# A nanobody against a DUF2171 domain-containing protein

The surface covered by this nanobody ran from a glycine-rich N-terminal segment and short strand, across a hydrophobic patch edged with acidic residues, to a histidine-bearing loop. It belonged to the DUF2171 domain-containing protein of Novosphingobium ginsenosidimutans. Every structure and effect described here came from computational prediction, not measurement.

Target sequence: MGGEPGQQGSLGEQIREHMRVVDAEGTQIGTVDSFENDQIKLTRSGSSDGEHHYLPIDRVAGIEGETIRLHETGQSVFGNNGS

Starting nanobody: QVQLVESGGGLVQAGGSLRLSCVVSGSGFTFITAGWYRQAPGKQRELVAAINSYDPLFYVDSVKGRFTISKDNAKKTVYLQMNSLKPEDTADYFCNLLARLGTLLQVWGQGTQVTVSS

The predicted pose of the binder on its target:
């Protein structure tokens, strides 16, 4: 598992093309296309609606190996929810 | 520059309580998100709770109503209050921090073991 205990690292170096993006409960919601300007761009082929989606870094709970985990679940991962 | 040290784990009887502490060392960083994860032997690591600068963001369903994540900014500490503990809560618990110190950083703690006996 990535993100070994006791480790620290730059997210710009850890977030790479092809990584899985999962919601808080581990359900895959997309695949990383790129990371720029503190946003994760998801591939269109990995999106349920066929569009590139952008996730600001404040949606991320953590990175574990090749997996990026968000802190939200379900449809709210793309929308709205932080007020 | 930024390190996390967890403490507060141990052996406790079912129905008991523990408070985990995650002390953040270092200065000059801007806090983004902290979380507690757990991993039991033979299981995948799971997110237990998450918090931003202001509010809890997530609790996994199995701990809702029993665990509370919180933050003390003055002490630079993130807590997980664990009440009504069950044997199923037995795991290594890991603190995670996302922060900005020039660049965006992720930091993991080394973990603290919680063992709940029946």
């Amino acid at each position: 598992m990535g993100g070994e205990p006791g480790q620290q690292g730059s997210l710009g170096e850890q977030i790479r093309e092809h990584m899985r993006v999962v919601d808080a409960e581990g359900t895959q919601i997309g695949t990383v296309d790129s990371f720029e300007n503190d946003q994760i761009k998801l591939t269109r082929s990995g999106s349920s609606d066929g569009e590139h989606h952008y996730l600001p870094i404040d949606r991320v709970a953590g990175i574990e190996g090749e997996t990026i985990r968000l802190h939200e679940t379900g449809q709210s991962v793309f929308g709205n929810n932080g007020s | 520059q930024v390190q996390l040290v967890e403490s507060g784990g141990g052996l406790v009887q079912a129905g008991g309580s523990l408070r985990l502490s995650c002390v953040v060392s270092g200065s000059g960083f801007t806090f983004i998100t902290a979380g507690w994860y757990r991993q039991a032997p033979g299981k995948q690591r799971e997110l237990v709770a998450a918090i931003n600068s202001y509010d809890p963001l997530f609790y996994v369903d199995s701990v809702k109503g029993r665990f509370t994540i919180s933050k003390d900014n003055a002490k630079k500490t993130v807590y997980l209050q664990m009440n009504s503990l069950k044997p199923e809560d037995t795991a290594d618990y890991f603190c995670n921090l996302l922060a900005r110190l020039g660049t965006l950083l992720q930091v993991w703690g080394q973990g603290t073991q919680v063992t709940v006996s029946s």

Residues are numbered sequentially along each chain, without an antibody numbering scheme.

## The CDR loops around the hydrophobic patch

The mutant combining T33N and Q106N ranked far lower than the starting design. The binder's Gln106 had paired its backbone with target Gly9 and rested against Leu11 and Ile63, while binder Thr33 only grazed the surface. The mutant could not be placed reliably, leaving the cause unknown.

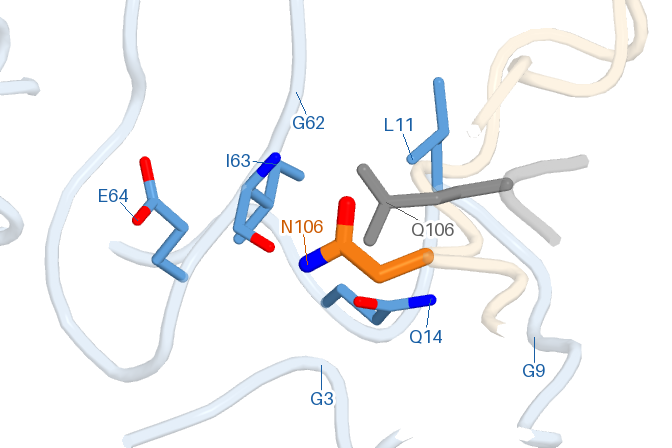
Q106N superimposed on the earlier pose, with the old side chain gray, the new one orange, and target residues including Gly9, Leu11 and Ile63 blue. Each close-up shows one of several predicted models, with close polar atoms joined by dashes; the text counts only contacts that most of the models share.

With L57S and L98F, predicted binding was much weaker. Binder Leu57 had touched target His71, and binder Leu98 had nestled against target Leu11, Val60 and Ala61. A phenyl ring may have crowded that patch, but no dependable pose emerged to show it.

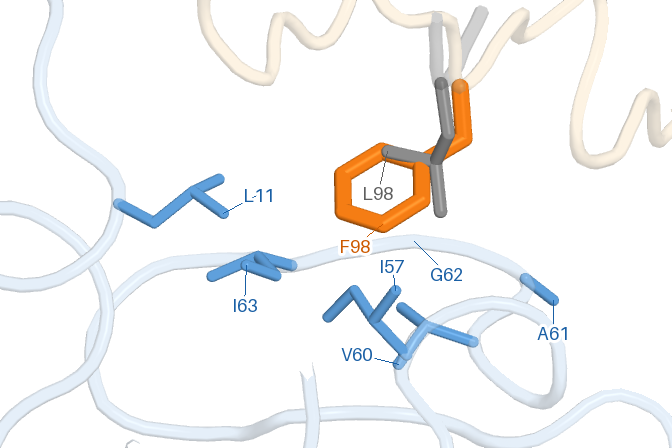
L98F near target Leu11, Val60 and Ala61.

P56V with T103D ranked higher and became the current lead. Binder Val56 reached target His71, where proline had made no lasting contact, whereas binder Asp103 held no steady partner. In the framework, Tyr37 moved its hydrogen bonding to the target's Ile63 backbone, and Arg45 and Leu47 gained bonds to target Gly3 and Glu64, suggesting a modest reseating.

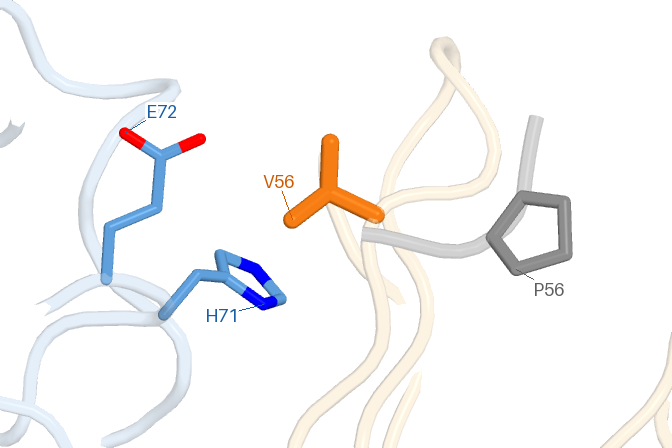
P56V beside target His71 and Glu72.

F58G and Q106Y together were expected to reduce affinity greatly. Binder Tyr106 lay against target Leu11, Gln14 and Ile63, but removing the binder's Phe58 ring gave up packing against target Ala24, Ala61 and Arg69. Either glycine's flexibility or tyrosine's bulk could have been responsible.

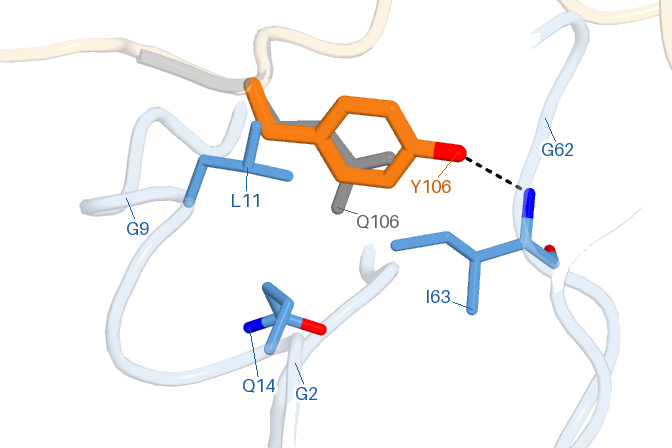
Q106Y among target Gly9, Leu11, Gln14 and Ile63.

The L57S and L104I mutant ranked far worse. Binder Ile104 kept the backbone bond to target Leu11 but lost leucine's contact with Phe35, perhaps because it branches closer to the backbone. Binder Ser57 found no steady partner, and hydrogen bonds to target Gly3 and Asp58 disappeared elsewhere.

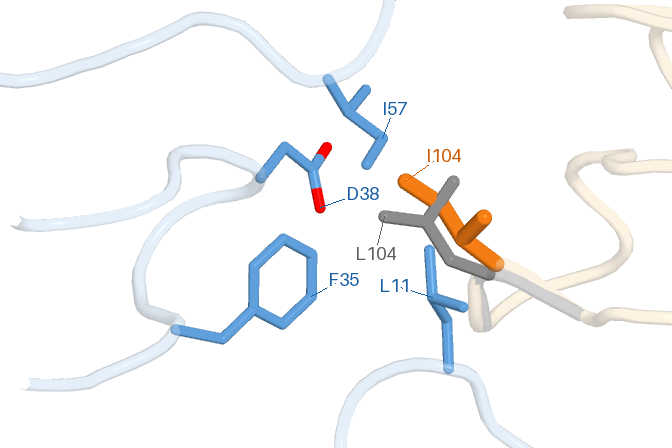
L104I with target Leu11, Phe35, Asp38 and Ile57.

Pairing L105T with Q106N gave weaker predicted binding. Binder Thr105 still lay against target Gln8, and binder Asn106 exchanged a hydrogen bond to target Gly2 for one to Gln14 while adding packing. These contacts did not readily explain the decline.

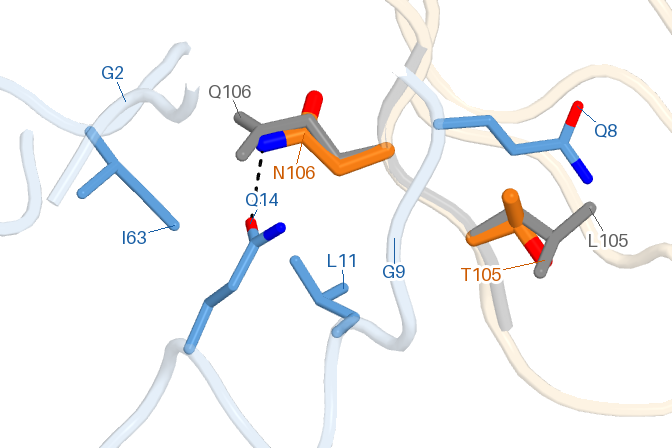
Q106N and L105T along target Gln8, Gly9, Leu11 and Gln14.

A mutant carrying L57D and F58H was expected to be a much weaker binder. Its His58 touched target Ala24 and His71 but no longer Ala61 or Arg69. Its Asp57 had no steady partner, and the added negative charge may have been unwelcome near an acidic target.

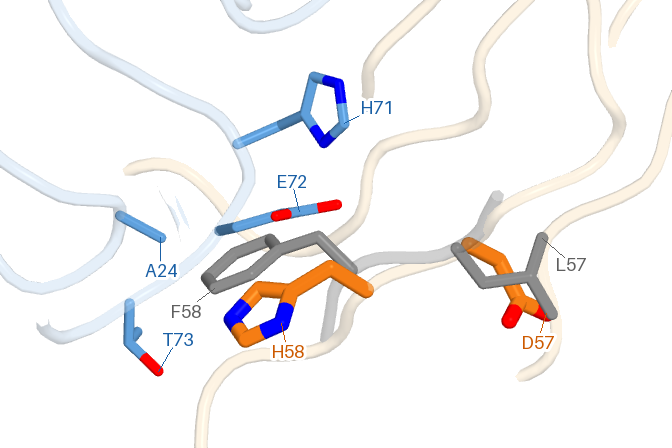
F58H and L57D near target Ala24, His71 and Glu72, with the earlier binder superimposed on the new pose.

L98I with Q106M was expected to enhance affinity, and both substitutions passed into the current lead. Binder Ile98 preserved the contact with target Leu11. Binder Met106 lost glutamine's bond to target Gly2 but kept the Gly9 backbone pairing and settled against Leu11, Gln14 and Ile63. A flexible nonpolar chain plausibly suited this patch, although neither substitution was tested alone.

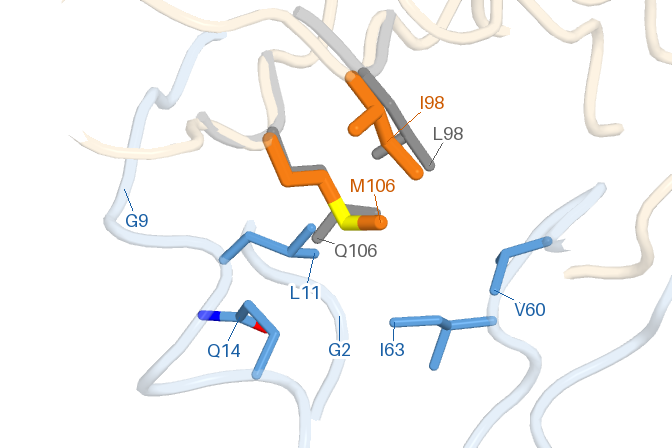
Q106M and L98I beside target Leu11, Gln14, Val60 and Ile63.

## The target's His71 loop and N-terminal strand

I32P and V56S ranked far below the current lead. Binder Ile32 had covered target Ile57 and Asp58, and binder Val56 had leaned on target His71 and Glu72. The modelled complex was too uncertain to interpret, though proline could have distorted CDR1.

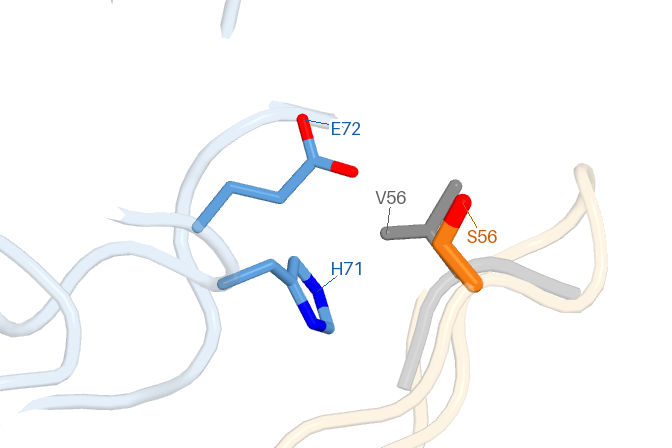
V56S superimposed on the earlier pose beside target His71 and Glu72.

Predicted binding weakened with F58D and M106T. Binder Asp58 traded the ring's packing for hydrogen bonds to target His71 and the Glu72 backbone, which brought it near that glutamate's like charge. The shorter binder Thr106 no longer reached target Gln14 or Ile63. Both changes may have contributed.

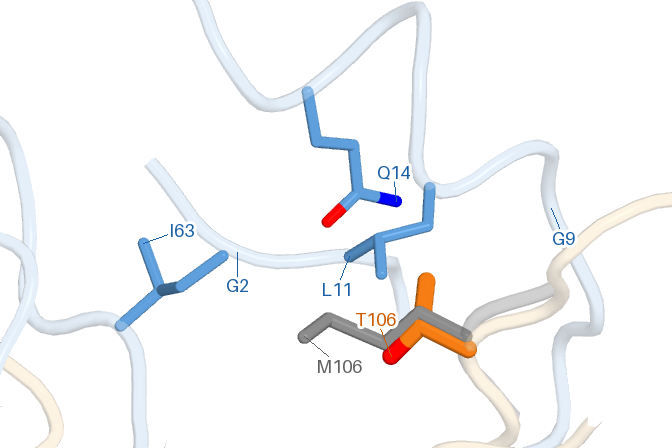
M106T near target Gly9, Leu11, Gln14 and Ile63.

V56K plus F58Q left the ranking essentially unchanged and was not kept. Binder Lys56 added a salt bridge to target Glu72, while binder Gln58 retained the packing against target Ala24, Ala61 and Arg69 and bonded to the Ala24 backbone. The new polar contacts may only have repaid the cost of displacing water.

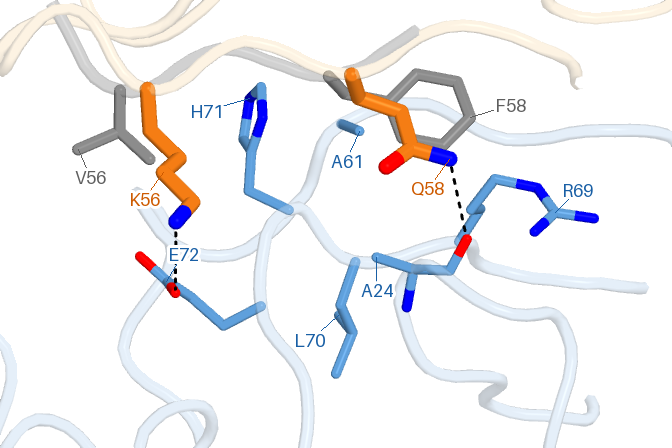
F58Q and V56K with target Ala24, Arg69, His71 and Glu72.

The L104Y and L105F mutant ranked about level with the current lead, which stayed in place. Binder Tyr104 kept leucine's contacts and added a hydrogen bond to target Asp38, and binder Phe105 still met target Gln8. Binder Ile98, however, lost touch with target Leu11. The rings seemed to fit without net benefit.

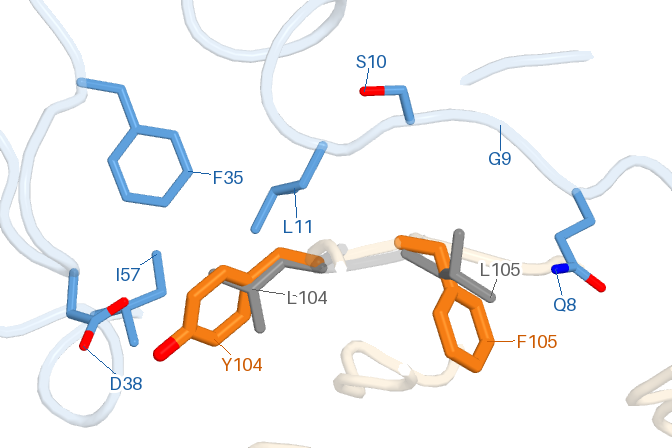
L104Y and L105F among target Gln8, Leu11, Phe35 and Asp38.

L105I with M106N made no appreciable difference to predicted binding and was set aside. Binder Ile105 stayed against target Gln8. Binder Asn106 lost the contact with target Ile63 but hydrogen-bonded to Gln14, possibly an even exchange.

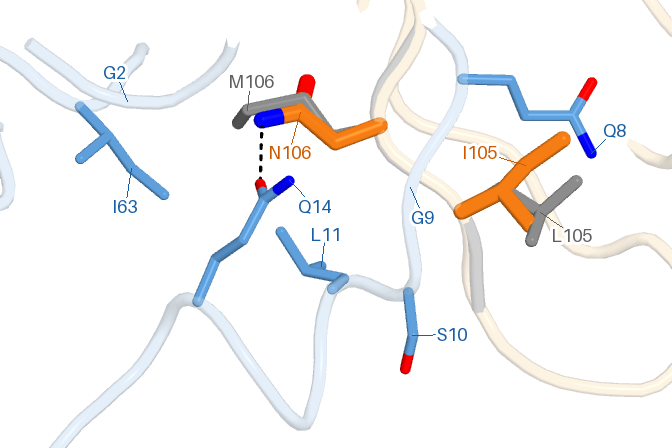
M106N and L105I beside target Gln8, Leu11, Gln14 and Ile63.

With L57N and F58P, expected affinity was about the same, and the current lead stood. Binder Asn57 had no steady contact, and binder Pro58 touched target His71 in place of Ala24, Ala61 and Arg69. The phenyl ring thus appeared dispensable here, for reasons the contacts did not reveal.

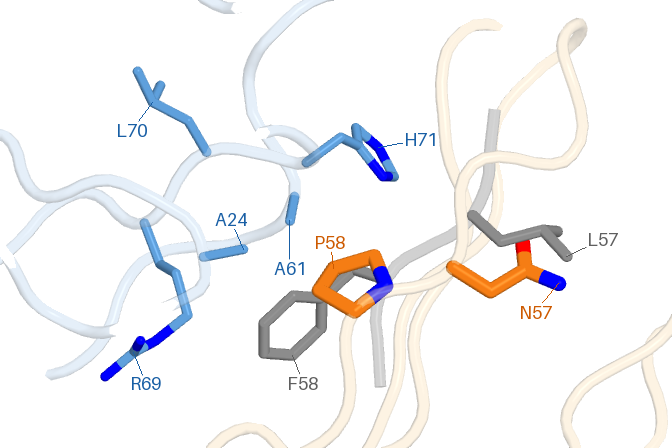
F58P and L57N near target Ala24, Ala61, Arg69 and His71.

## The target's Ile57 to Ala61 segment and its neighbours

T33F and M106Q produced a far lower ranking. Binder Phe33 pressed against target Ile57 and Val60 without threonine's hydrogen bond to the Val60 backbone, and neighbouring binder Ile32 lost its packing, as though displaced. Binder Gln106 kept only its backbone pairing with target Gly9.

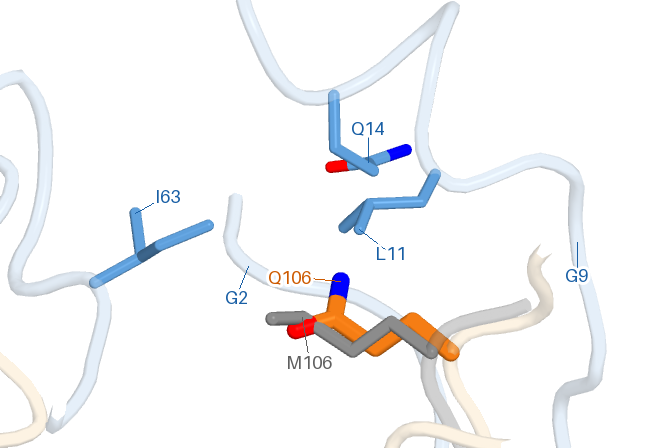
M106Q with target Gly9, Leu11, Gln14 and Ile63.

The I51S and V56T mutant ranked much like the current lead and did not replace it. Binder position 51 only brushed target His71 with either side chain. Binder Thr56, similar in shape to valine, preserved the contacts with target His71 and Glu72.

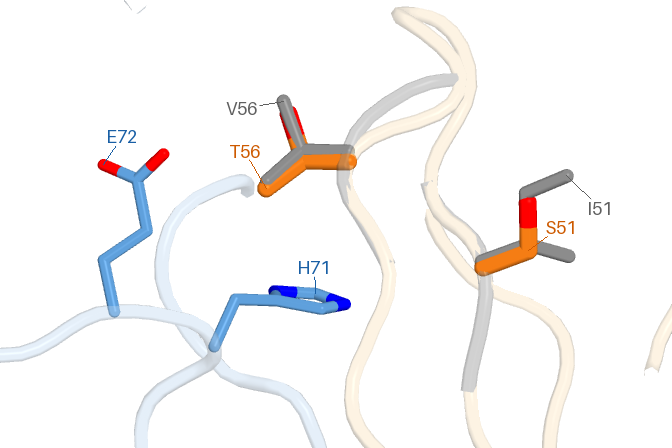
V56T and I51S beside target His71 and Glu72.

Combining L105I with M106Q left predicted binding roughly unchanged, so the pair was not adopted. Binder Ile105 remained on target Gln8, and binder Gln106 kept target Gly9 and Leu11 while losing Gln14 and Ile63. This tolerance suggested that T33F had been the costlier substitution in the earlier M106Q mutant.

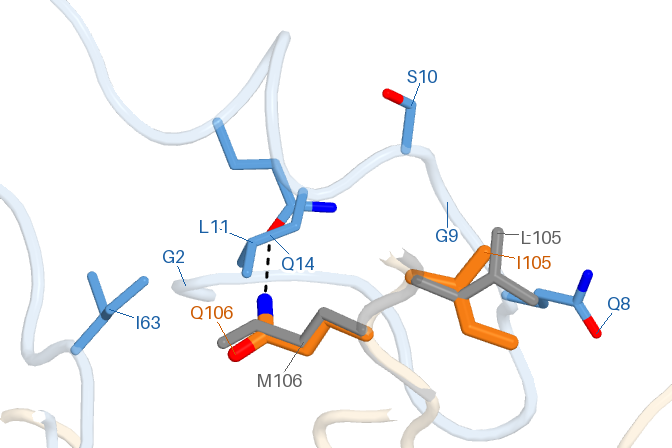
M106Q and L105I along target Gln8, Gly9 and Leu11.

The mutant with T33N and L105I was expected to be a stronger binder and became the current lead. Where threonine had bonded to the target's Val60 backbone, binder Asn33 bridged the target's Ala61 backbone and His71, as an amide that both donates and accepts hydrogen bonds can. Binder Ile105 simply maintained contact with target Gln8. The bridge was a plausible source of the gain, but T33N had fared very poorly alongside Q106N in the starting design, so context apparently mattered.

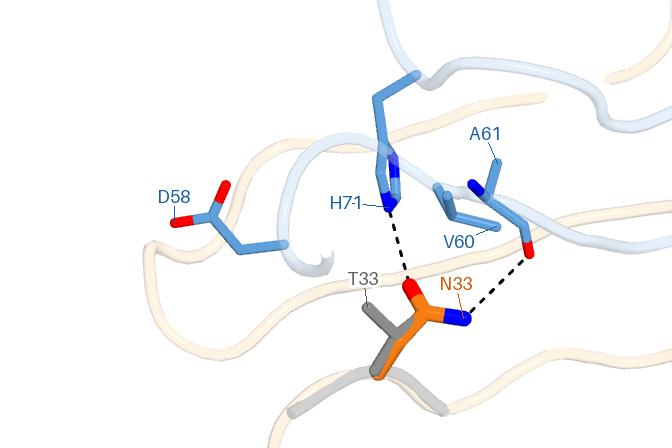
T33N among target Asp58, Val60, Ala61 and His71.

I51T with N52Q ranked worse. Binder Thr51 made no steady contact, and the longer binder Gln52 kept the bond to the target's Asp58 backbone but left His71. Binder Ile32 lost its packing and binder Asn33 switched from target Ala61 to Val60, suggesting that the disturbance had spread to CDR1.

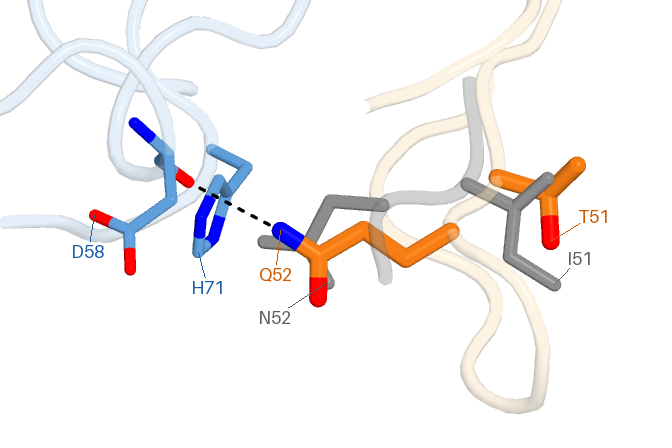
N52Q and I51T near target Asp58 and His71.

## The whole interface

The best design carried T33N, P56V, L98I, T103D, L105I and Q106M. It ranked far higher than the start, and its interface was predicted with confidence.

Final nanobody: QVQLVESGGGLVQAGGSLRLSCVVSGSGFTFINAGWYRQAPGKQRELVAAINSYDVLFYVDSVKGRFTISKDNAKKTVYLQMNSLKPEDTADYFCNLIARLGDLIMVWGQGTQVTVSS

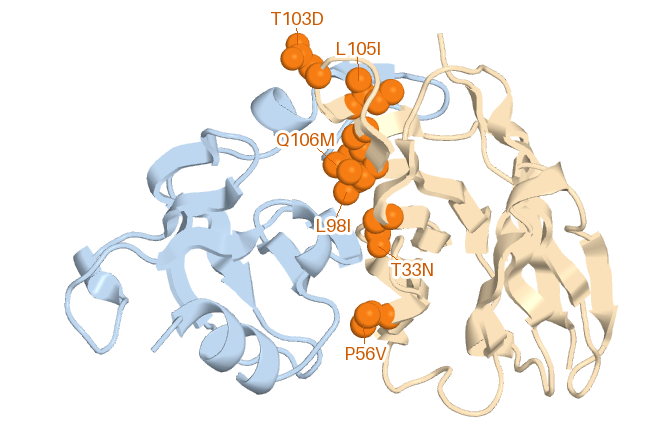
The final complex, with the target pale blue, the binder pale orange and the substituted side chains as orange spheres.

The predictions favored a binder whose backbone, at positions 104, 106, 108 and 109, paired with the target's N-terminal segment. Nonpolar side chains at binder positions 98, 104 and 106 surrounded target Leu11, with binder Arg100 forming a salt bridge to target Asp38 alongside. Binder position 104 also accepted tyrosine, and 106 accepted amides when paired with Ile105.

Across the rest of the site, they favored isoleucine at binder position 32 against target Ile57 and Asp58, short amides at 33 and 52 bonding to the target backbone, and a side chain at 56, such as valine, able to lie against target His71. Phenylalanine or glutamine at binder position 58 covered target Ala24, Ala61 and Arg69, although proline was tolerated.

Because substitutions came in pairs, the changes to avoid remained inferences: proline at binder position 32, a bulky ring at 33 or 98, a longer amide at 52, serine or aspartate at 57, and glycine, histidine or aspartate at 58. An extra hydrogen bond or salt bridge did not reliably strengthen predicted binding.